The target was a GST N-terminal domain-containing protein from Gammaproteobacteria.

Target sequence: MPTTENLALYHYNACPFCAMTRQALKHFKLNVEQRDIQRHRPYRQQLVKGGGRAQVPCLRIEHDNGRVEWLYESRDIIDYLRDVSRAAA

Starting minibinder: SSSDEEEIRRLADEVRRRFPKNPEALELFARFLRANFGDGSFDSSNFSVSMLRRFIDQLSLIYEDD

Backbone model:
């Protein structure tokens, strides 16, 4: 299993683009922490404070230098996750 | 409308053709439809074929290497 400790996906179950992104995680065989913003209010607060808005899906990326990136848009998230999967292969 | 319903059927057939090795793609498409039409009713005021096209195109990003 590729190491993905630096990644967290902010989502909620009924969101269709979130479901597609979660399927991308499964297809790419990536074990990324999934933070449900509807079940756990602190996750929503983290998303708004860190990323600037409550929009999902959003991928939180902690870089080696400690910088945190908040990647919105499911298209961009899927592209990023595919690159992670390819680098681990 | 009936023209939107016909286009949705055409798009569902396209998903079946484009992702023959990944049957879950149709399930994701169906989930997207339910989220936009509620309990399966078609309400053209909330419908956008361009949104469905974008969803399908993003599915292809997941499976493009298959």
């Amino acid at each position: 299993m590729p190491t993905t400790e630096n990644l967290a996906l902010y989502h909620y179950n009924a969101c269709p683009f979130c479901a597609m992104t979660r399927q991308a995680l499964k297809h790419f065989k990536l074990n990324v922490e999934q933070r449900d913003i509807q079940r756990h209010r602190p996750y929503r607060q983290q998303l708004v404070k860190g990323g600037g808005r409550a929009q999902v899906p959003c991928l939180r990326i902690e870089h080696d230098n400690g910088r945190v990136e908040w990647l919105y848009e499911s298209r961009d998230i899927i592209d990023y996750l595919r690159d992670v999967s390819r680098a681990a292969a | 409308s009936s023209s939107d319903e016909e286009e949705i059927r055409r798009l569902a057939d396209e998903v079946r053709r484009r992702f023959p090795k990944n049957p879950e793609a149709l399930e994701l498409f169906a989930r997207f439809l339910r989220a936009n039409f509620g309990d399966g009713s078609f309400d053209s005021s909330n419908f956008s074929v361009s949104m469905l096209r974008r969803f399908i195109d993003q599915l292809s990003l997941i499976y493009e290497d298959d």

Every structure and every effect on binding here was computed, not measured.

The first trial, L28N+F55Y+Q58R+D65S, was predicted to be severely damaging. The binder's Leu28 and Phe55 had covered a hydrophobic patch formed by the target's Pro16, Phe17, Ala19 and Met20, and its Gln58 had hydrogen-bonded to target Ser74. Added polarity may have suited that patch poorly, but no reliable pose emerged, and the starting design remained the current lead.

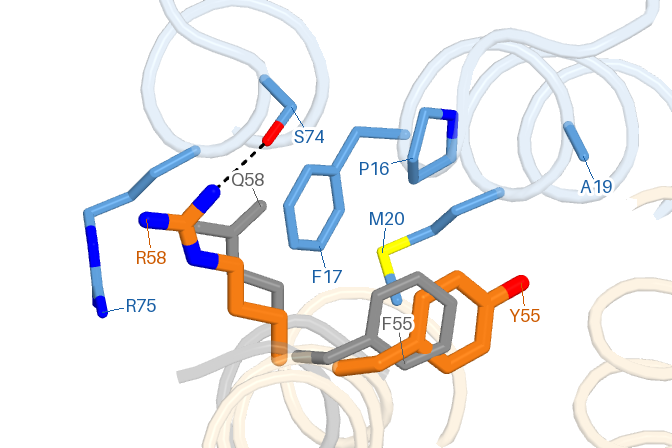
Q58R+F55Y near target Phe17, Met20 and Ser74, with old side chains gray, new ones orange and target residues blue. Throughout, dashed lines are the polar contacts of just the one model drawn; the discussion ignores those that don't recur across predictions.

Trial 2, E24D+L28F+E64K, was predicted to be neutral and was not kept. Binder Phe28 covered the same target residues as leucine had, suggesting room for a larger hydrophobic group. Its shorter Asp24 lost a hydrogen bond to target Gln23, while its Tyr63 gained one. Lysine at binder position 64 gave up salt bridges to target Arg82 and Arg86.

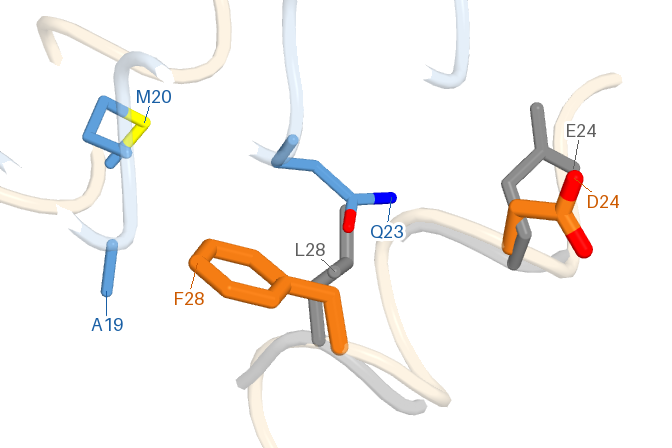
L28F+E24D by target Ala19, Met20 and Gln23, with the old binder superimposed on the new pose.

Trial 3, R31L+N36H+D57E+I62V, ranked higher and became the current lead. Replacing binder Arg31 sacrificed hydrogen bonding to target Asn13 but removed a positive charge near target Arg22, perhaps easing repulsion. Binder Val62 still nestled against the target's Met20, Ala24, His27 and Ile78, and binder positions 36 and 57 made no lasting contact. We cannot credit any one edit.

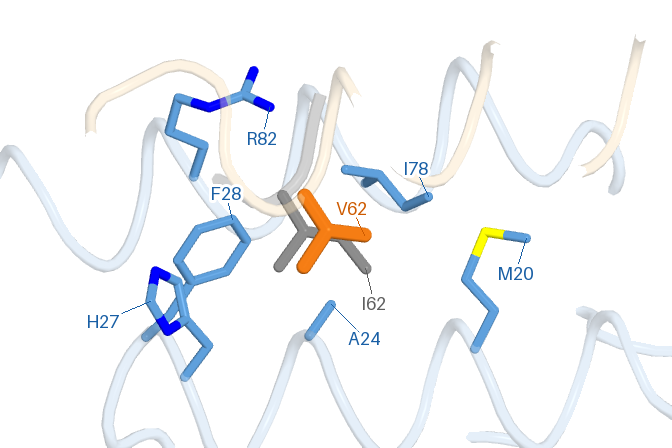
I62V among target Met20, Ala24, His27 and Ile78.

In trial 4, F32V+R54K+V62W was strongly disfavored by the calculation. Binder Phe32 had rested on target Pro16 and Phe17, whereas its Arg54 had only grazed Phe17. Valine may have covered too little, or tryptophan may have crowded the site at 62; there was no dependable pose to check.

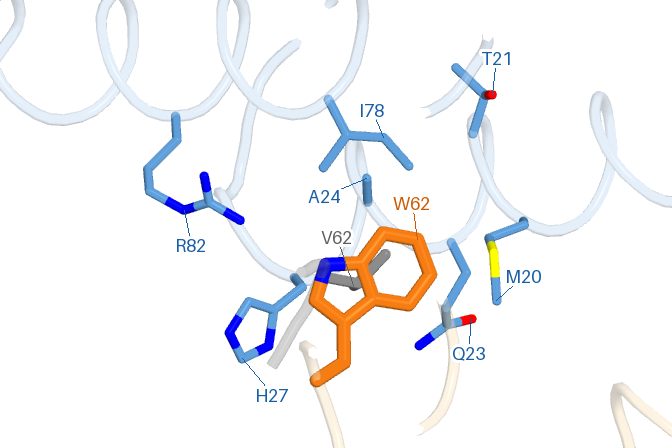
V62W beside target Met20, Ala24, His27 and Ile78.

Trial 5, Q58H+Y63L+D66L, ranked far lower. The model could not place this binder with confidence. In the current lead, Gln58 and Asp66 hydrogen-bonded to target Ser74 and His27, and binder Tyr63 leaned on that histidine. A rigid ring may not reproduce glutamine's geometry, and a leucine side chain cannot hydrogen-bond.

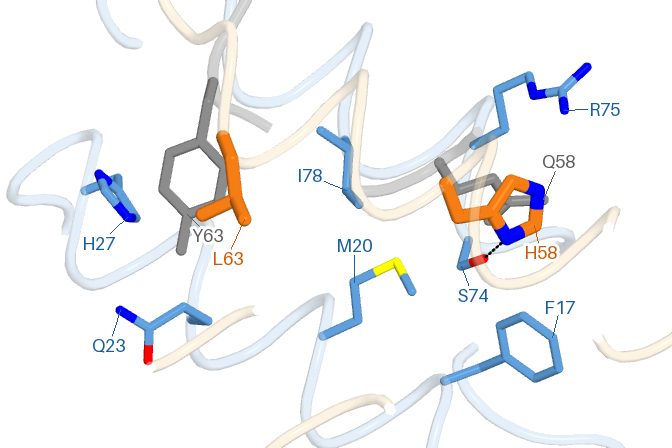
Q58H+Y63L near target Met20, His27 and Ser74.

Next came F55D+Y63F+E64S, trial 6, predicted to be highly deleterious. With no trustworthy pose, my suspicion fell on binder Asp55, a charge where a ring had covered the nonpolar patch. Serine also could not replace binder Glu64's salt bridge to target Arg82.

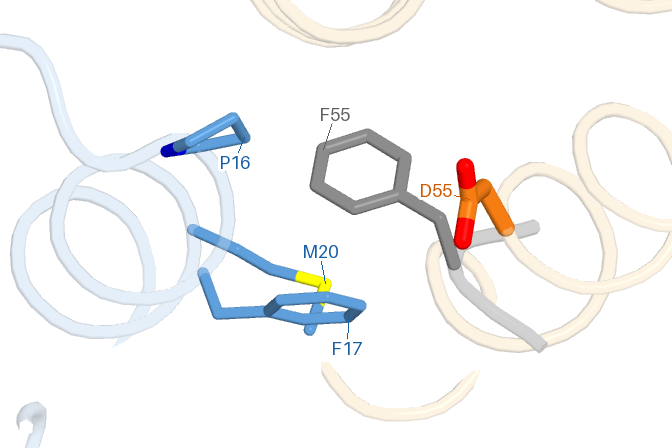
F55D by target Pro16, Phe17 and Met20.

Trial 7, F55I+Q58I+D65N, was predicted to bind worse. Binder Ile55 only brushed target Phe17 and Met20, so hydrophobicity without the ring's reach seemed insufficient. The binder's Ile58 lost both the Ser74 hydrogen bond and the Phe17 contact on the target, and its uncharged Asn65 gave up the salt bridge to target Arg86.

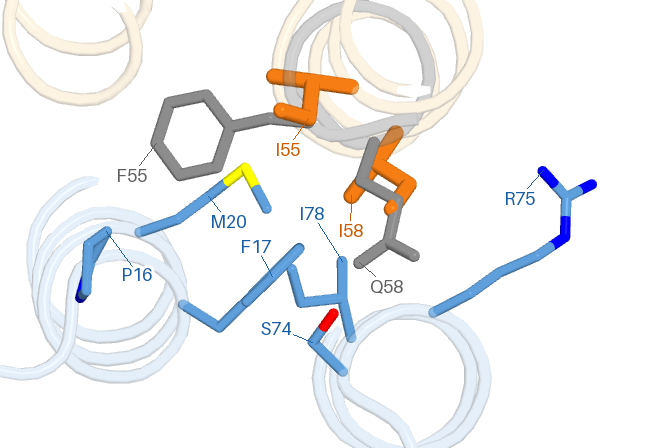
Q58I+F55I alongside target Phe17, Met20 and Ser74.

For trial 8, E24D+F32S+L59H+V62R ranked far below the current lead. The binder's Phe32, Leu59 and Val62 had all met the target with nonpolar side chains, the latter two at target Met20. Making them polar or charged plausibly made burial costly, though the complex was too uncertain to confirm it.

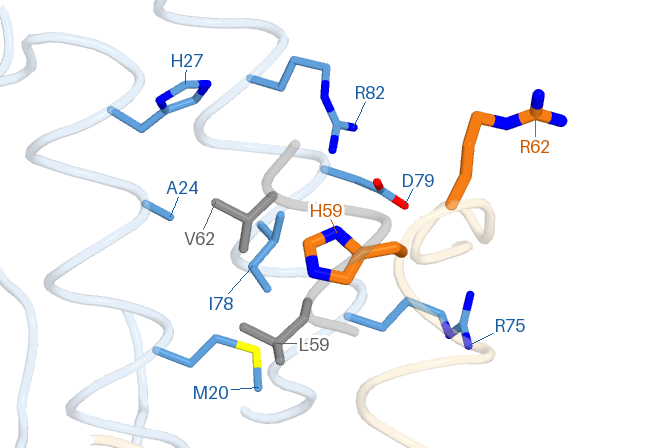
V62R+L59H near target Met20, Ala24 and Ile78, with the variant superimposed on the earlier pose.

Trial 9, F42E+S48G+E64D, was disfavored. Binder Asp64 kept its charge but, one carbon shorter, no longer reached target Arg82, and hydrogen bonds to target Gln23 and His27 disappeared. Binder loop positions 42 and 48 had no consistent contact before or after, so any effect there may have been indirect.

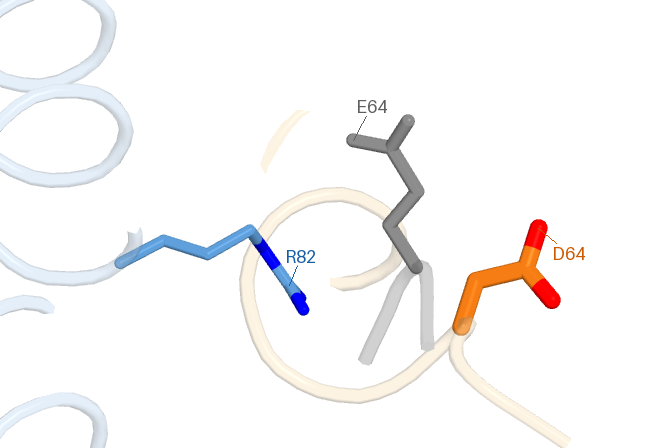
E64D and target Arg82.

In trial 10, Y63H+D65W+D66M was predicted to bind much worse. Binder Trp65 spread over target His27, Phe28 and Arg82, and binder His63 hydrogen-bonded to target Gln23. But the salt bridge to target Arg86 went, as did hydrogen bonds to its His27 and Arg82. New packing apparently did not repay the lost polar contacts.

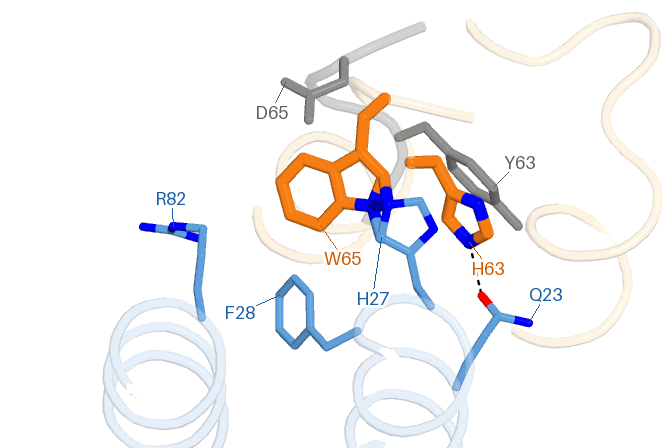
D65W+Y63H by target Gln23, His27, Phe28 and Arg82, with the old binder superimposed on the new pose.

Trial 11, I8V+E24V+D65N, was heavily disfavored. Binder Val24 still touched target Gln23, without the hydrogen bond, and its Val8 made no regular contact. In the binder's tail, Asn65 gained a backbone hydrogen bond with target Arg82, but the salt bridges from positions 64 and 65 both vanished. Losing them together may have mattered.

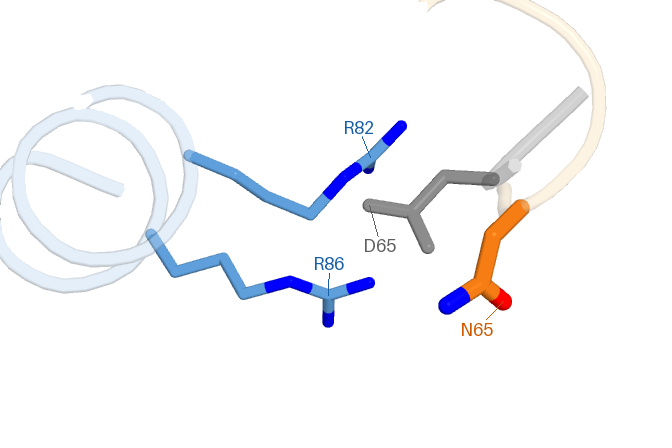
D65N near target Arg82 and Arg86.

Trial 12, F55W+L59F+V62Q+D66Y, was predicted to be very damaging. No credible pose was found. Binder positions 55, 59 and 62 had converged on target Met20, so larger rings and a polar amide may have overfilled that space.

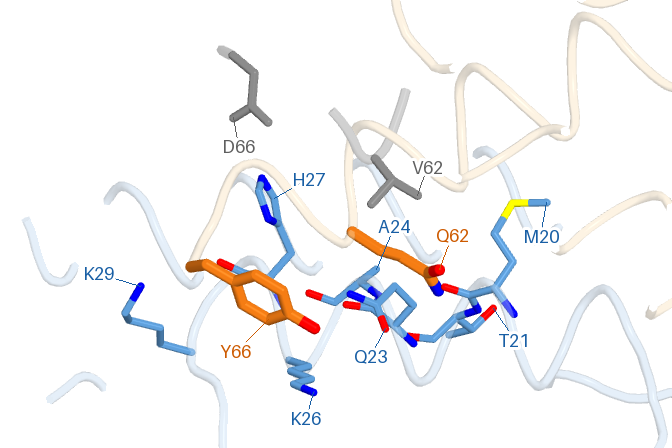
V62Q+D66Y near target Met20, Ala24 and His27, with the variant superimposed on the earlier pose.

With E5A+Q58N+Y63F+E64D, trial 13 ranked lower. Binder Asn58 preserved the hydrogen bond to target Ser74 but lost the target's Phe17 and Arg75, hinting that glutamine's length counted too. Binder Phe63 still lay against target His27, while the tail lost its salt bridges to target Arg82 and Arg86.

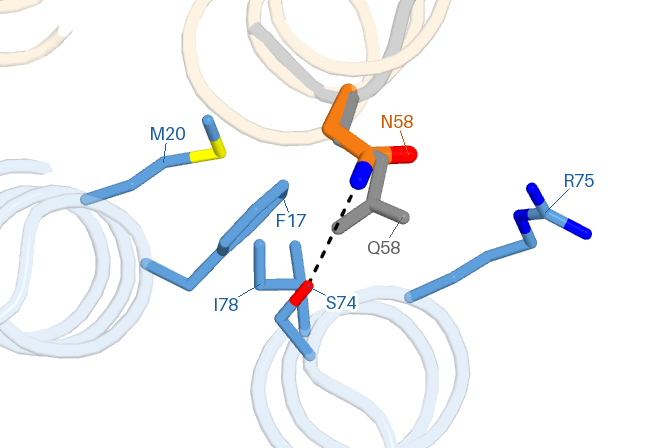
Q58N among target Phe17, Met20, Ser74 and Arg75.

Trial 14, F55N+Y63L+D65A, was predicted to bind far worse. It removed the binder's rings from the hydrophobic patch and from target His27, along with the charge facing target Arg86. Any of these could have contributed, as the binder had no convincing placement.

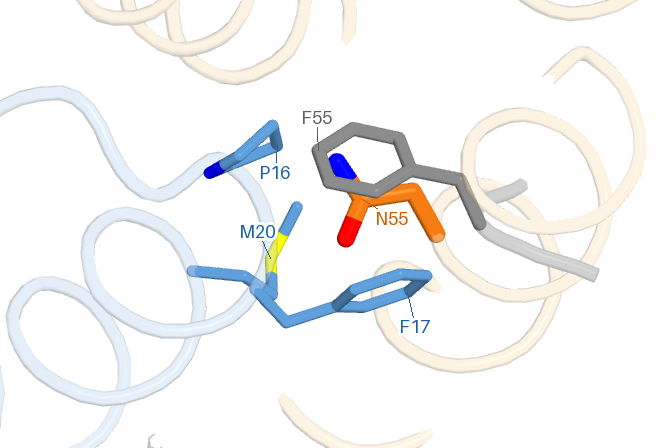
F55N beside target Pro16, Phe17 and Met20.

In trial 15, L28I+L31R+Q58N+V62I was predicted to be deleterious. Binder positions 31 and 62 reverted to their starting residues, although Arg31 now found no stable partner. Binder Ile28 lost target Ala19 and Met20, and its Asn58 again missed target Phe17. Thinner coverage of the patch was a plausible cause.

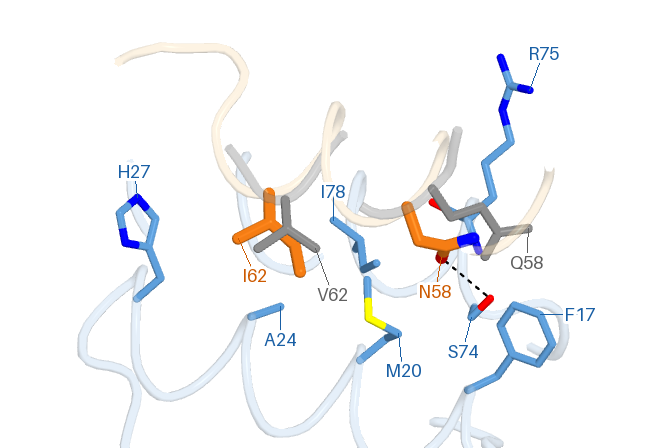
V62I+Q58N near target Met20, His27, Ser74 and Ile78.

Trial 16, N22S+F55S+Q58W+D66L, ranked much lower. The pose was unreliable, but serine at binder position 55 could hardly have covered what phenylalanine did, and tryptophan at 58 probably fitted poorly beside target Ser74.

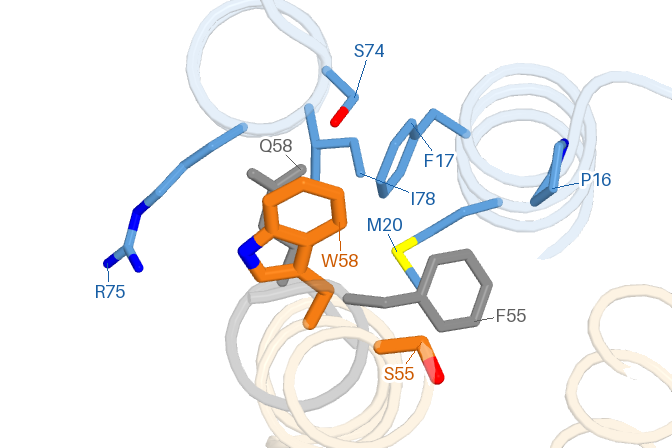
Q58W+F55S by target Phe17, Met20 and Ser74.

Trial 17, E24V+L59M+Y63F, was predicted to be advantageous and became the current lead. Binder Met59 stayed on target Met20 and binder Val24 on target Gln23, while its Phe63 only skimmed target His27. Elsewhere, the binder's Leu31 settled onto target Pro16, and its Phe47 onto target Pro16 and Phe17. That broader hydrophobic coverage may have outweighed the loss of binder Glu64's salt bridge. Notice that E24V and Y63F had both appeared in disfavored combinations, so a trial's outcome was no verdict on each edit.

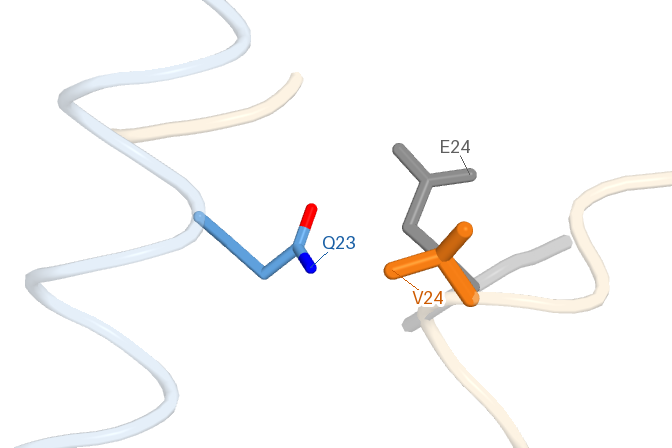
E24V and target Gln23.

That design was the best overall, carrying E24V+R31L+N36H+D57E+L59M+I62V+Y63F. It ranked far higher than the start, with a confidently predicted interface.

Final sequence: SSSDEEEIRRLADEVRRRFPKNPVALELFALFLRAHFGDGSFDSSNFSVSMLRRFIEQMSLVFEDD

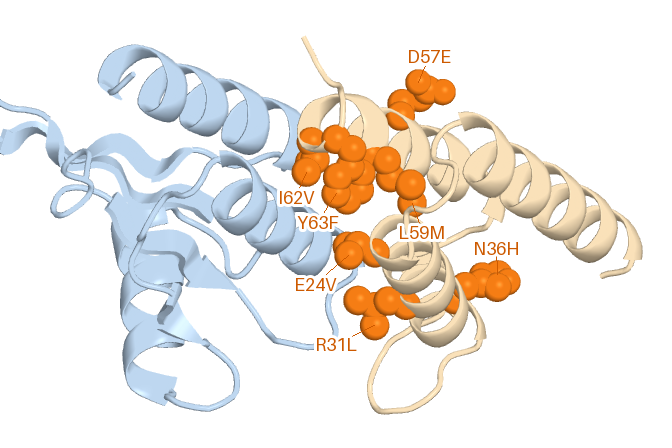
The final complex, with the target pale blue, the binder pale orange and side chains changed from the start as orange spheres.

So what did this target want? The predictions favored broad nonpolar coverage of its Pro16, Phe17, Ala19 and Met20, supplied by the binder's Leu28, Phe32, Phe55 and Met59 and extended by its Leu31 and Phe47. They favored glutamine at binder position 58, long enough to pack on target Phe17 while hydrogen-bonding to target Ser74. They also favored a compact hydrophobic residue at binder position 62, and an acidic tail near target Arg86, a salt bridge ultimately made by binder Asp66.

As for what to avoid, every combination that replaced the binder's Phe32, Phe55, Gln58, Asp65 or Asp66 ranked lower, as did those putting a bulky or polar residue at 62. Because edits always came in groups, these preferences remain inferences, but the predictions favored keeping that core and adjusting the packing around it.